Biochemist: Which surface does this minibinder cover on PqqD, the pyrroloquinoline quinone biosynthesis peptide chaperone from Gammaproteobacteria?

The target sequence is: MNVELISSSAVPKFERGVRLKHDRVRERHVVLGPEMLIELNQTGTAIMSEIDGQSNLSEIVHRLAERFEVNPQDINQDVSEFCTTMVMRRVLHT

The 94-residue starting binder is: MKEEIRRRLEAIIEEAAQKAADWLAGPENPDPEDYREAMRLKRRVIRRGFRLIRRLLRGEISGEDVYRYVMNSNAFDGDPEMNRLLERILEEAQ

Computed backbone of the complex, before any changes:
């Protein structure tokens, strides 16, 4: 199944009841919802930490690029694919 | 045959729910609210998961719907043998 990537102008938001939870024992983050727990790696944590319900995907990509000192064009596709996957999984909506 | 498939799928859902609950409230986490949240998560995953299995066996939903539900509970992230087993069982159910 081919999934169209979300627009760079789309504003991702956490679905109702879904949040990012920090596990201090394992020093990892998970996405936690009423019937879900999704473990995040460091990349996933960084992306999800930028989801504020007000920034569009382009703004998120630029903030990540600045934070990790990389070119926005080098990560744009990966961030877009990650966010699109999270929308498909009903973690995020746009 | 349907009964055996149902039992195998239910066991997978129970394992997924337990693994997610253990992530939240493992032995090194003393927070009683995390324990209560873990038990609520476990009960919700089992209740809906068993309902989805019944719908699958009645032909109302696809194996992909059940697969996605299991993966959102983080039960078998990175375990290719379990992923193949789940896919095989779901194919047998259709």
């Amino acid at each position: 199944m081919n999934v169209e990537l979300i627009s760079s102008s789309a504003v991702p938001k956490f679905e109702r009841g879904v949040r990012l939870k920090h596990d201090r024992v394992r020093e990892r983050h998970v996405v936690l919802g009423p019937e879900m727990l999704i473990e995040l790696n460091q990349t996933g944590t960084a992306i999800m930490s930028e989801i504020d319900g007000q920034s569009n995907l382009s703004e998120i990509v630029h903030r990540l690029a600045e934070r990790f000192e990389v070119n926005p064009q080098d990560i744009n596709q990966d961030v877009s694919e990650f966010c699109t996957t999270m929308v498909m999984r009903r973690v995020l909506h746009t | 045959m349907k009964e055996e498939i149902r039992r195998r799928l239910e066991a997978i859902i129970e394992e997924a729910a337990q693994k997610a609950a253990d992530w939240l409230a493992g032995p090194e986490n003393p927070d009683p609210e995390d324990y209560r949240e873990a038990m609520r998560l476990k009960r919700r995953v089992i209740r809906r998961g068993f309902r989805l299995i019944r719908r699958l066996l009645r032909g109302e939903i696809s194996g992909e719907d059940v697969y996605r539900y299991v993966m959102n509970s983080n039960a078998f992230d990175g375990d290719p043998e379990m992923n193949r087993l789940l896919e095989r069982i779901l194919e047998e159910a259709q």

Structural biologist: It covers the target's strands and loops from about Lys21 to Glu39, plus a helical patch around Arg89. Every structure and binding change I describe is a computational prediction, not an observation.

Biochemist: Is A20L/W23N in the binder good or bad for binding?

Structural biologist: Good, with a large predicted gain, so this mutant becomes the incumbent, the design we build on. In helix 1, Ala20 only grazes target Leu37, whereas Leu20 rests against target Met36. Asn23 gives up much of tryptophan's broad packing but keeps contact with target Leu37 and hydrogen-bonds to target Arg28 and Glu39. A small amide plausibly suits those charged neighbours, though either mutation could carry the gain.

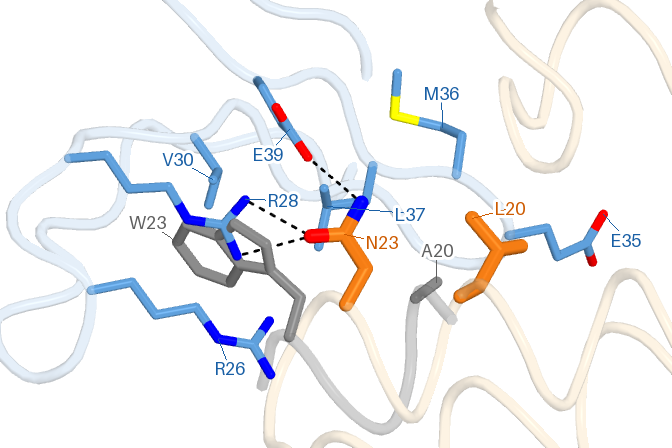
W23N and A20L near target Arg28, Met36, Leu37 and Glu39, with old side chains gray, new ones orange and target residues blue. In every panel, a dashed line is a polar contact in that particular model; the text counts only contacts that most of the models share.

Biochemist: Say we put L41F/R44Y into the binder. Gain, loss or no real change?

Structural biologist: A large predicted loss. In the incumbent's helix 2, Leu41 lies against target Glu35, while Arg44 touches target Pro34 and hydrogen-bonds to its backbone. The mutant cannot be placed reliably, so crowding of that target loop by the rings is only a guess.

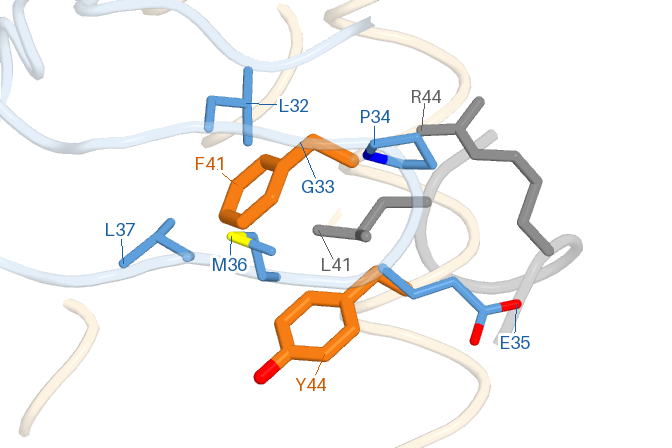
L41F and R44Y beside the target stretch from Leu32 to Leu37.

Biochemist: Could you say whether E28Y/M71Y is favourable?

Structural biologist: Yes, it is predicted to be favourable, and it becomes the incumbent. In the binder's loop, Tyr28 loses glutamate's salt bridge to target Arg26 and only brushes target Val25. In helix 3, Met71 has no steady contact, but Tyr71 packs against target Arg89 and makes a backbone hydrogen bond with it, which may outweigh the lost bridge.

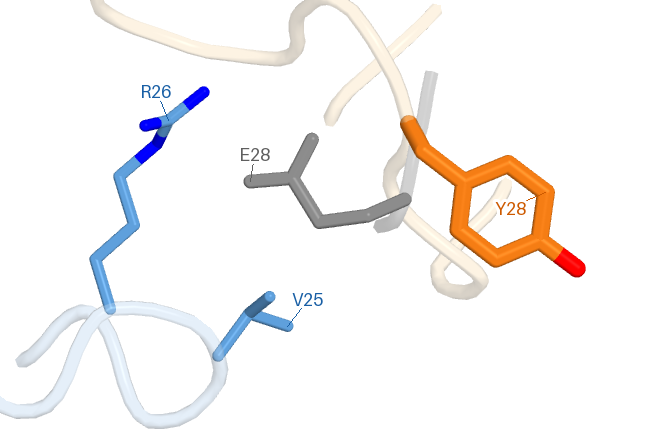
E28Y beside target Val25 and Arg26.

Biochemist: Can N29M/E37F be regarded as beneficial?

Structural biologist: No, it is predicted to be detrimental. Met29 loses the loop contact Asn29 makes with target Val25. In helix 2, Phe37 lies against target Leu32 and Gly33 but forfeits glutamate's salt bridges to target Arg19 and Lys21, perhaps with too little in return.

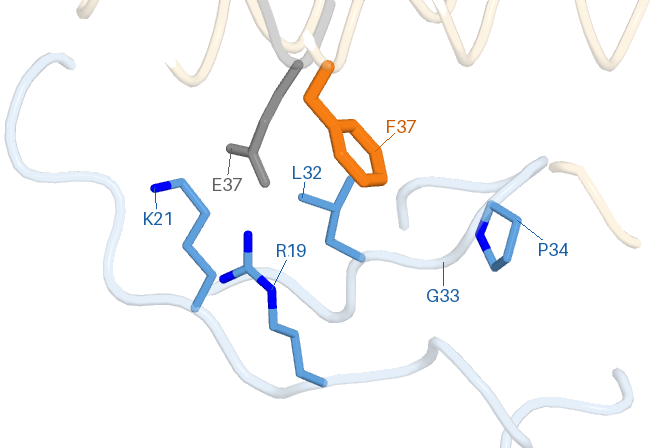
E37F among target Arg19, Lys21, Leu32 and Gly33.

Biochemist: After P30E/R47E, how well does it bind?

Structural biologist: Less well than the incumbent, the model suggests. Loop residue Pro30 leans on target Val25, and Glu30 does not, possibly because a flexible acid fits that nonpolar spot poorly. Position 47, in helix 2, has no lasting target contact either way.

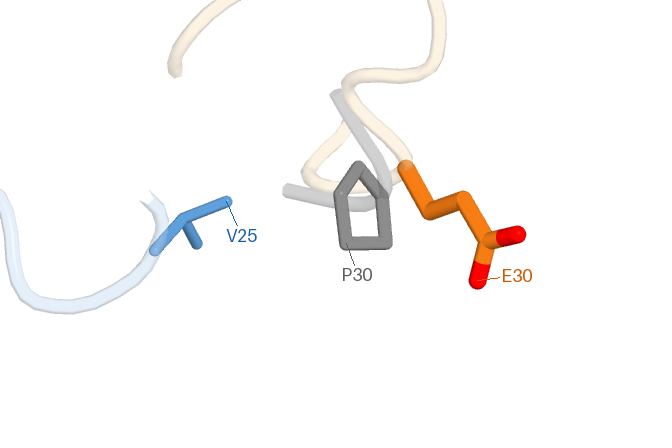
P30E next to target Val25.

Biochemist: What would you expect from Y28I/Y69H?

Structural biologist: Expect weaker binding. Binder position 28 stays at the fringe. In helix 3, His69 still sits against target Glu35 but lacks tyrosine's hydrogen bond to it, perhaps because the shorter side chain cannot reach the carboxylate.

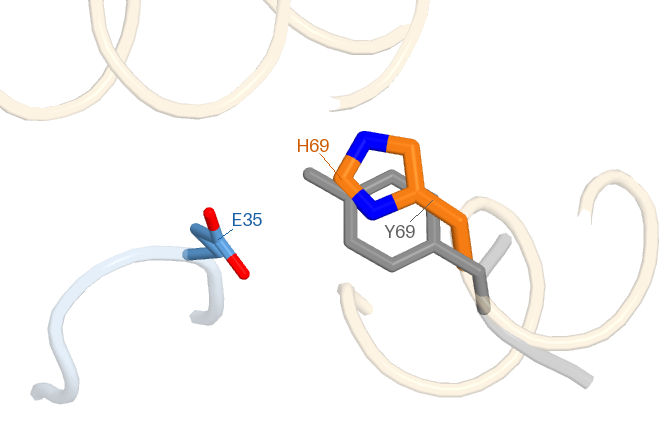
Y69H next to target Glu35.

Biochemist: Good or bad for binding: P27W/N72W?

Structural biologist: Bad, by a wide predicted margin. Loop position 27 still just skims target Arg26, and Trp72 in helix 3 touches target Arg89 as Asn72 does. However, binder Tyr71 loses its hold on that arginine, so the bulky ring may disturb its neighbour.

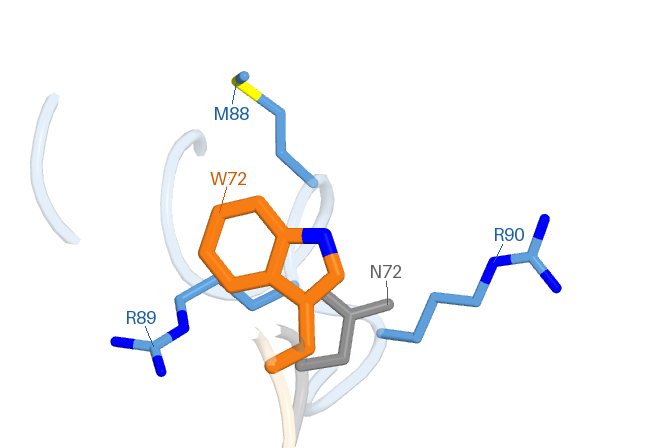
N72W beside target Met88, Arg89 and Arg90.

Biochemist: Suppose we introduce R44E/V45E. Gain, loss or no real change?

Structural biologist: A heavy predicted loss. The incumbent's Arg44 and Val45 rest on target Pro34 and Glu35, respectively. No dependable bound arrangement emerges for the mutant, but new acids facing the target's glutamate would plausibly repel it.

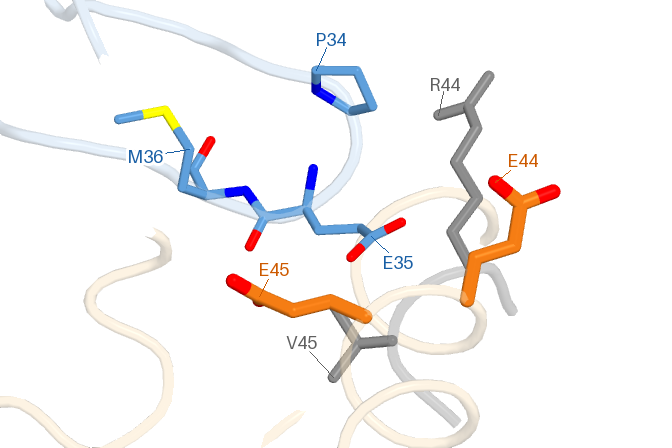
R44E and V45E laid onto the earlier design's pose, near target Pro34 and Glu35.

Biochemist: Would you call P27A/P30A a favourable change?

Structural biologist: No, unfavourable in the prediction. The alanines lose Pro27's faint touch on target Arg26 and Pro30's packing against target Val25, and binder Gly26 loses its backbone hydrogen bond to that arginine. Proline restricts the backbone, so these residues may help shape the loop.

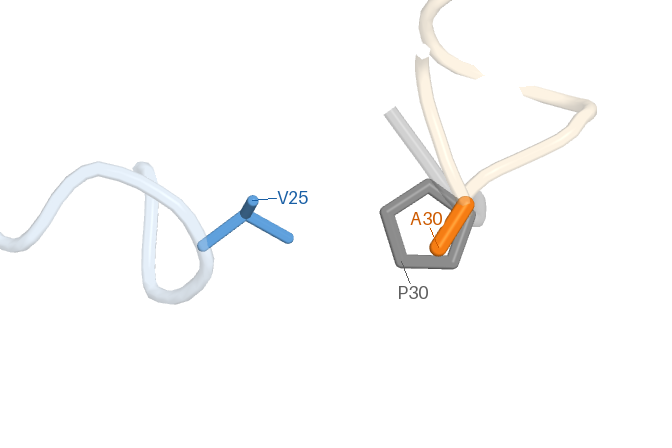
P30A next to target Val25.

Biochemist: Does D22F/E37R benefit engagement of the target?

Structural biologist: No, it is computed to be strongly detrimental. Phe22, in helix 1, lacks Asp22's backbone hydrogen bond to target Arg26. Arg37 puts positive charge beside target Arg19 and Lys21, where Glu37 forms salt bridges, probably turning attraction into repulsion. Binder Leu24 also loses some packing.

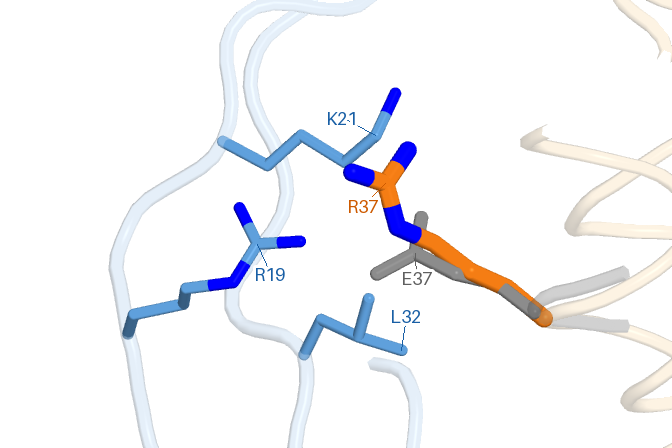
E37R among target Arg19, Lys21 and Leu32.

Biochemist: How well does the binder do after D34E/V45E?

Structural biologist: Its predicted binding is much weaker. In the incumbent's helix 2, Asp34 forms a salt bridge with target Lys21, and Val45 touches target Glu35. The mutant's placement is uncertain. V45E again puts an acid where it could oppose that glutamate, but I cannot exclude harm from lengthening Asp34.

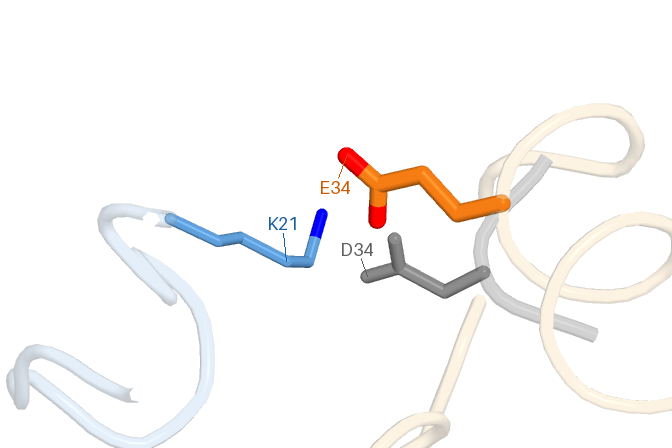
D34E laid onto the earlier design's pose, near target Lys21.

Biochemist: What should I expect if L41M/R48W is applied?

Structural biologist: Expect far weaker binding. Leu41 and Arg48, both in helix 2, pack against target Glu35, and the arginine adds a salt bridge. Tryptophan cannot supply that charge, which may matter, though there is no trustworthy model of the mutant complex to show it.

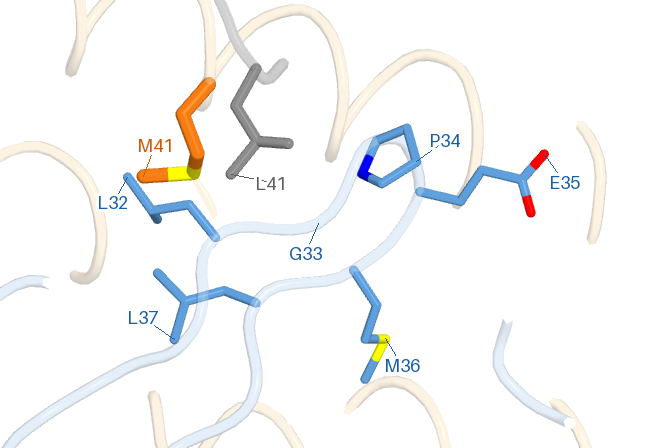
L41M beside the target stretch from Leu32 to Leu37.

Biochemist: Is L24F/Y71A good or bad?

Structural biologist: Bad, with a large predicted drop. In helix 1, Phe24 keeps leucine's contacts with target Lys21, Leu32 and Leu37 and adds target Val30. Ala71, however, loses tyrosine's packing and backbone hydrogen bond with target Arg89. I suspect that loss, although the larger Phe24 could also unsettle the nearby binder loop, which sheds contacts.

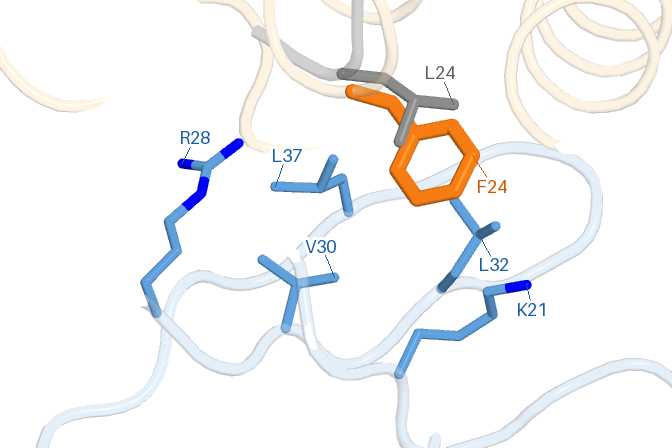
L24F among target Lys21, Val30, Leu32 and Leu37.

Biochemist: Say we make R44Q/Y69A. Gain, loss or neither?

Structural biologist: Loss, and a large one in the model. The incumbent's Arg44 covers target Pro34, while Tyr69 touches and hydrogen-bonds to target Glu35. Shortening both may loosen the grip on that loop, but the mutant's position is too uncertain to tell.

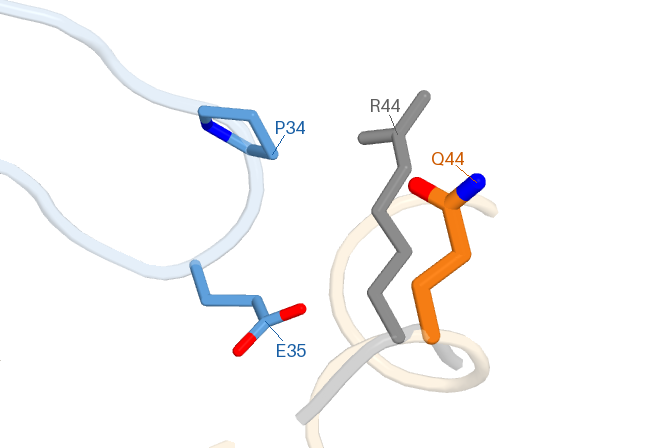
R44Q laid onto the earlier design's pose, near target Pro34 and Glu35.

Biochemist: Could you say whether N23D/L24Q favours binding?

Structural biologist: No, it is predicted to be very unfavourable. Binder Asn23 hydrogen-bonds to target Arg28, and Leu24 nestles against target Lys21, Leu32 and Leu37. With no reliable mutant complex, I can only infer that glutamine is too polar for that patch, or that aspartate sits badly near target Glu39.

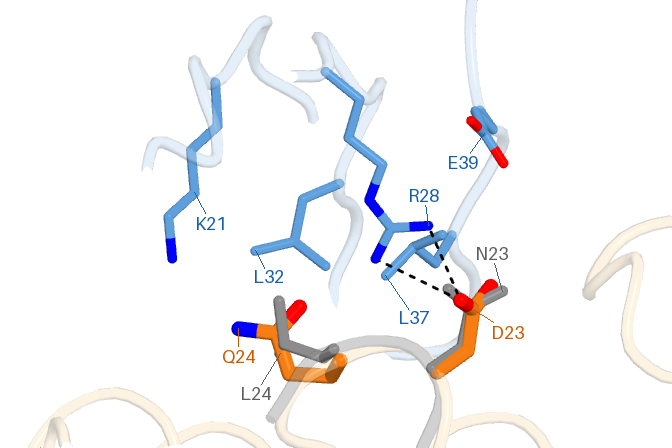
L24Q and N23D among target Lys21, Arg28, Leu32, Leu37 and Glu39.

Biochemist: Can E37Y/N74G be considered beneficial?

Structural biologist: Yes, predicted binding improves, and this is the new incumbent. Tyr37 trades the salt bridges to target Arg19 and Lys21 for packing across target Leu32 and Gly33. Phe37 does likewise, but tyrosine also hydrogen-bonds to that glycine's backbone, which may be the difference.

Loop residue Gly74 gives up asparagine's hydrogen bonds to target Leu37 and Arg89 and its packing against target Ile38, while binder Asp77 gains a salt bridge to that arginine. Either mutation could be responsible for the improvement.

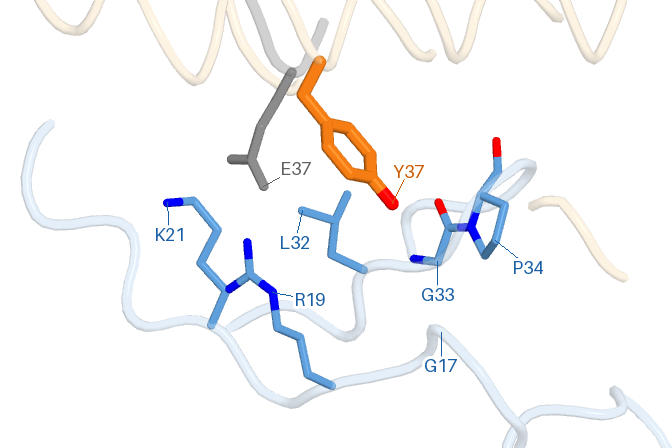
E37Y among target Arg19, Lys21, Leu32 and Gly33.

Biochemist: After L20A/N72T, how well does it bind?

Structural biologist: Far less well, by prediction. In this incumbent Leu20 packs against target Leu37, which Ala20 hardly reaches, so lost hydrophobic contact is a plausible cause. Thr72 touches target Arg89 as Asn72 does, and the contacts do not explain any cost there.

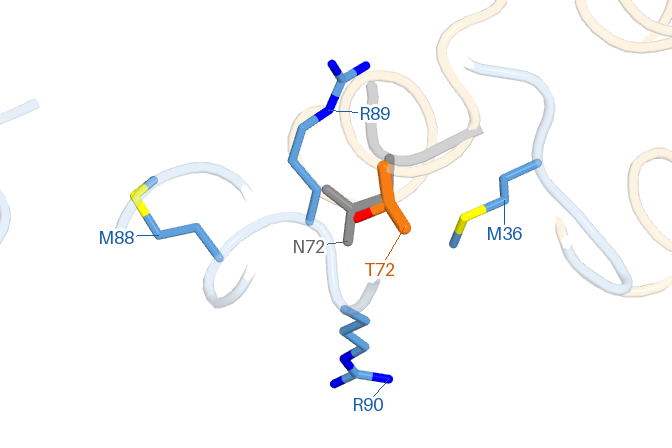
N72T near target Met36, Met88, Arg89 and Arg90.

Biochemist: What would you expect with R68N/Y71H?

Structural biologist: Expect roughly unchanged binding, so the incumbent stays. In helix 3, Asn68 drops arginine's marginal contact with target Met88. His71 loses tyrosine's packing against target Arg89 but retains the backbone hydrogen bond. Ala71 loses both, which suggests the bond matters more.

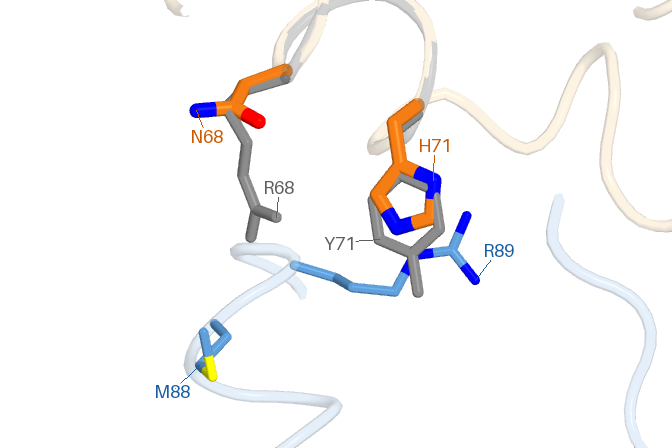
Y71H and R68N beside target Met88 and Arg89.

Biochemist: Good or bad for binding: A25Y/N72T?

Structural biologist: Bad, with a steep predicted decline. The incumbent's loop residue Ala25 grazes target Arg26, and Asn72 rests on target Arg89. The mutant has no convincing placement. Both mutants carrying N72T fare very poorly, which casts suspicion on threonine without isolating it.

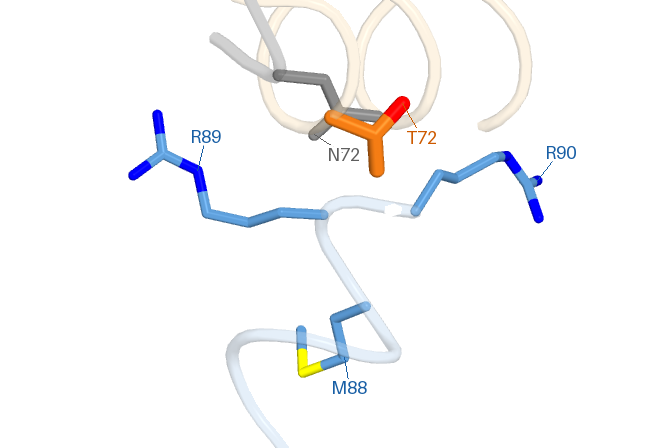
N72T laid onto the earlier design's pose, near target Met88, Arg89 and Arg90.

Biochemist: Which design is best overall?

Structural biologist: The one carrying A20L/W23N/E28Y/E37Y/M71Y/N74G. It is predicted to bind far better than the start, with a confidently modelled interface.

Its sequence is: MKEEIRRRLEAIIEEAAQKLADNLAGPYNPDPEDYRYAMRLKRRVIRRGFRLIRRLLRGEISGEDVYRYVYNSGAFDGDPEMNRLLERILEEAQ

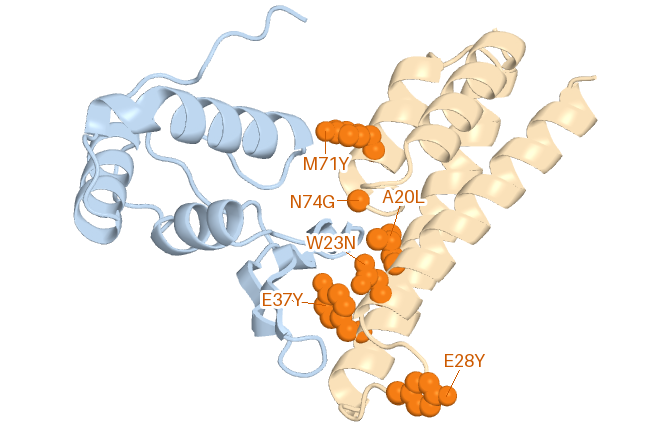
The whole final complex, target pale blue and binder pale orange, with side chains that differ from the start as orange spheres.

Biochemist: So what does this target want from a binder?

Structural biologist: The mutations come in pairs, so individual preferences are inferences. In helix 1, the predictions favour leucines at 20 and 24 over the patch formed by target Leu32 and Leu37, with a neutral amide at 23 bonding to target Arg28 and Glu39. In the following loop, they favour Pro30 against target Val25.

In helix 2, they favour Asp34 paired with target Lys21, and a ring at 37 that can hydrogen-bond to the backbone of target Gly33. The target's Pro34 and Glu35 are best enclosed by binder Arg44, Val45, Arg48 and Tyr69, which combine positive charge, packing and hydrogen bonds. Binder Ser73 pairs backbone to backbone with target Leu37, and target Arg89 is met by tyrosine or histidine at 71, Asn72 and Asp77.

The predictions disfavour acids facing target Glu35, positive charge beside target Arg19 and Lys21, and, in the binder, alanine at 20, 69 or 71 and tryptophan or threonine at 72.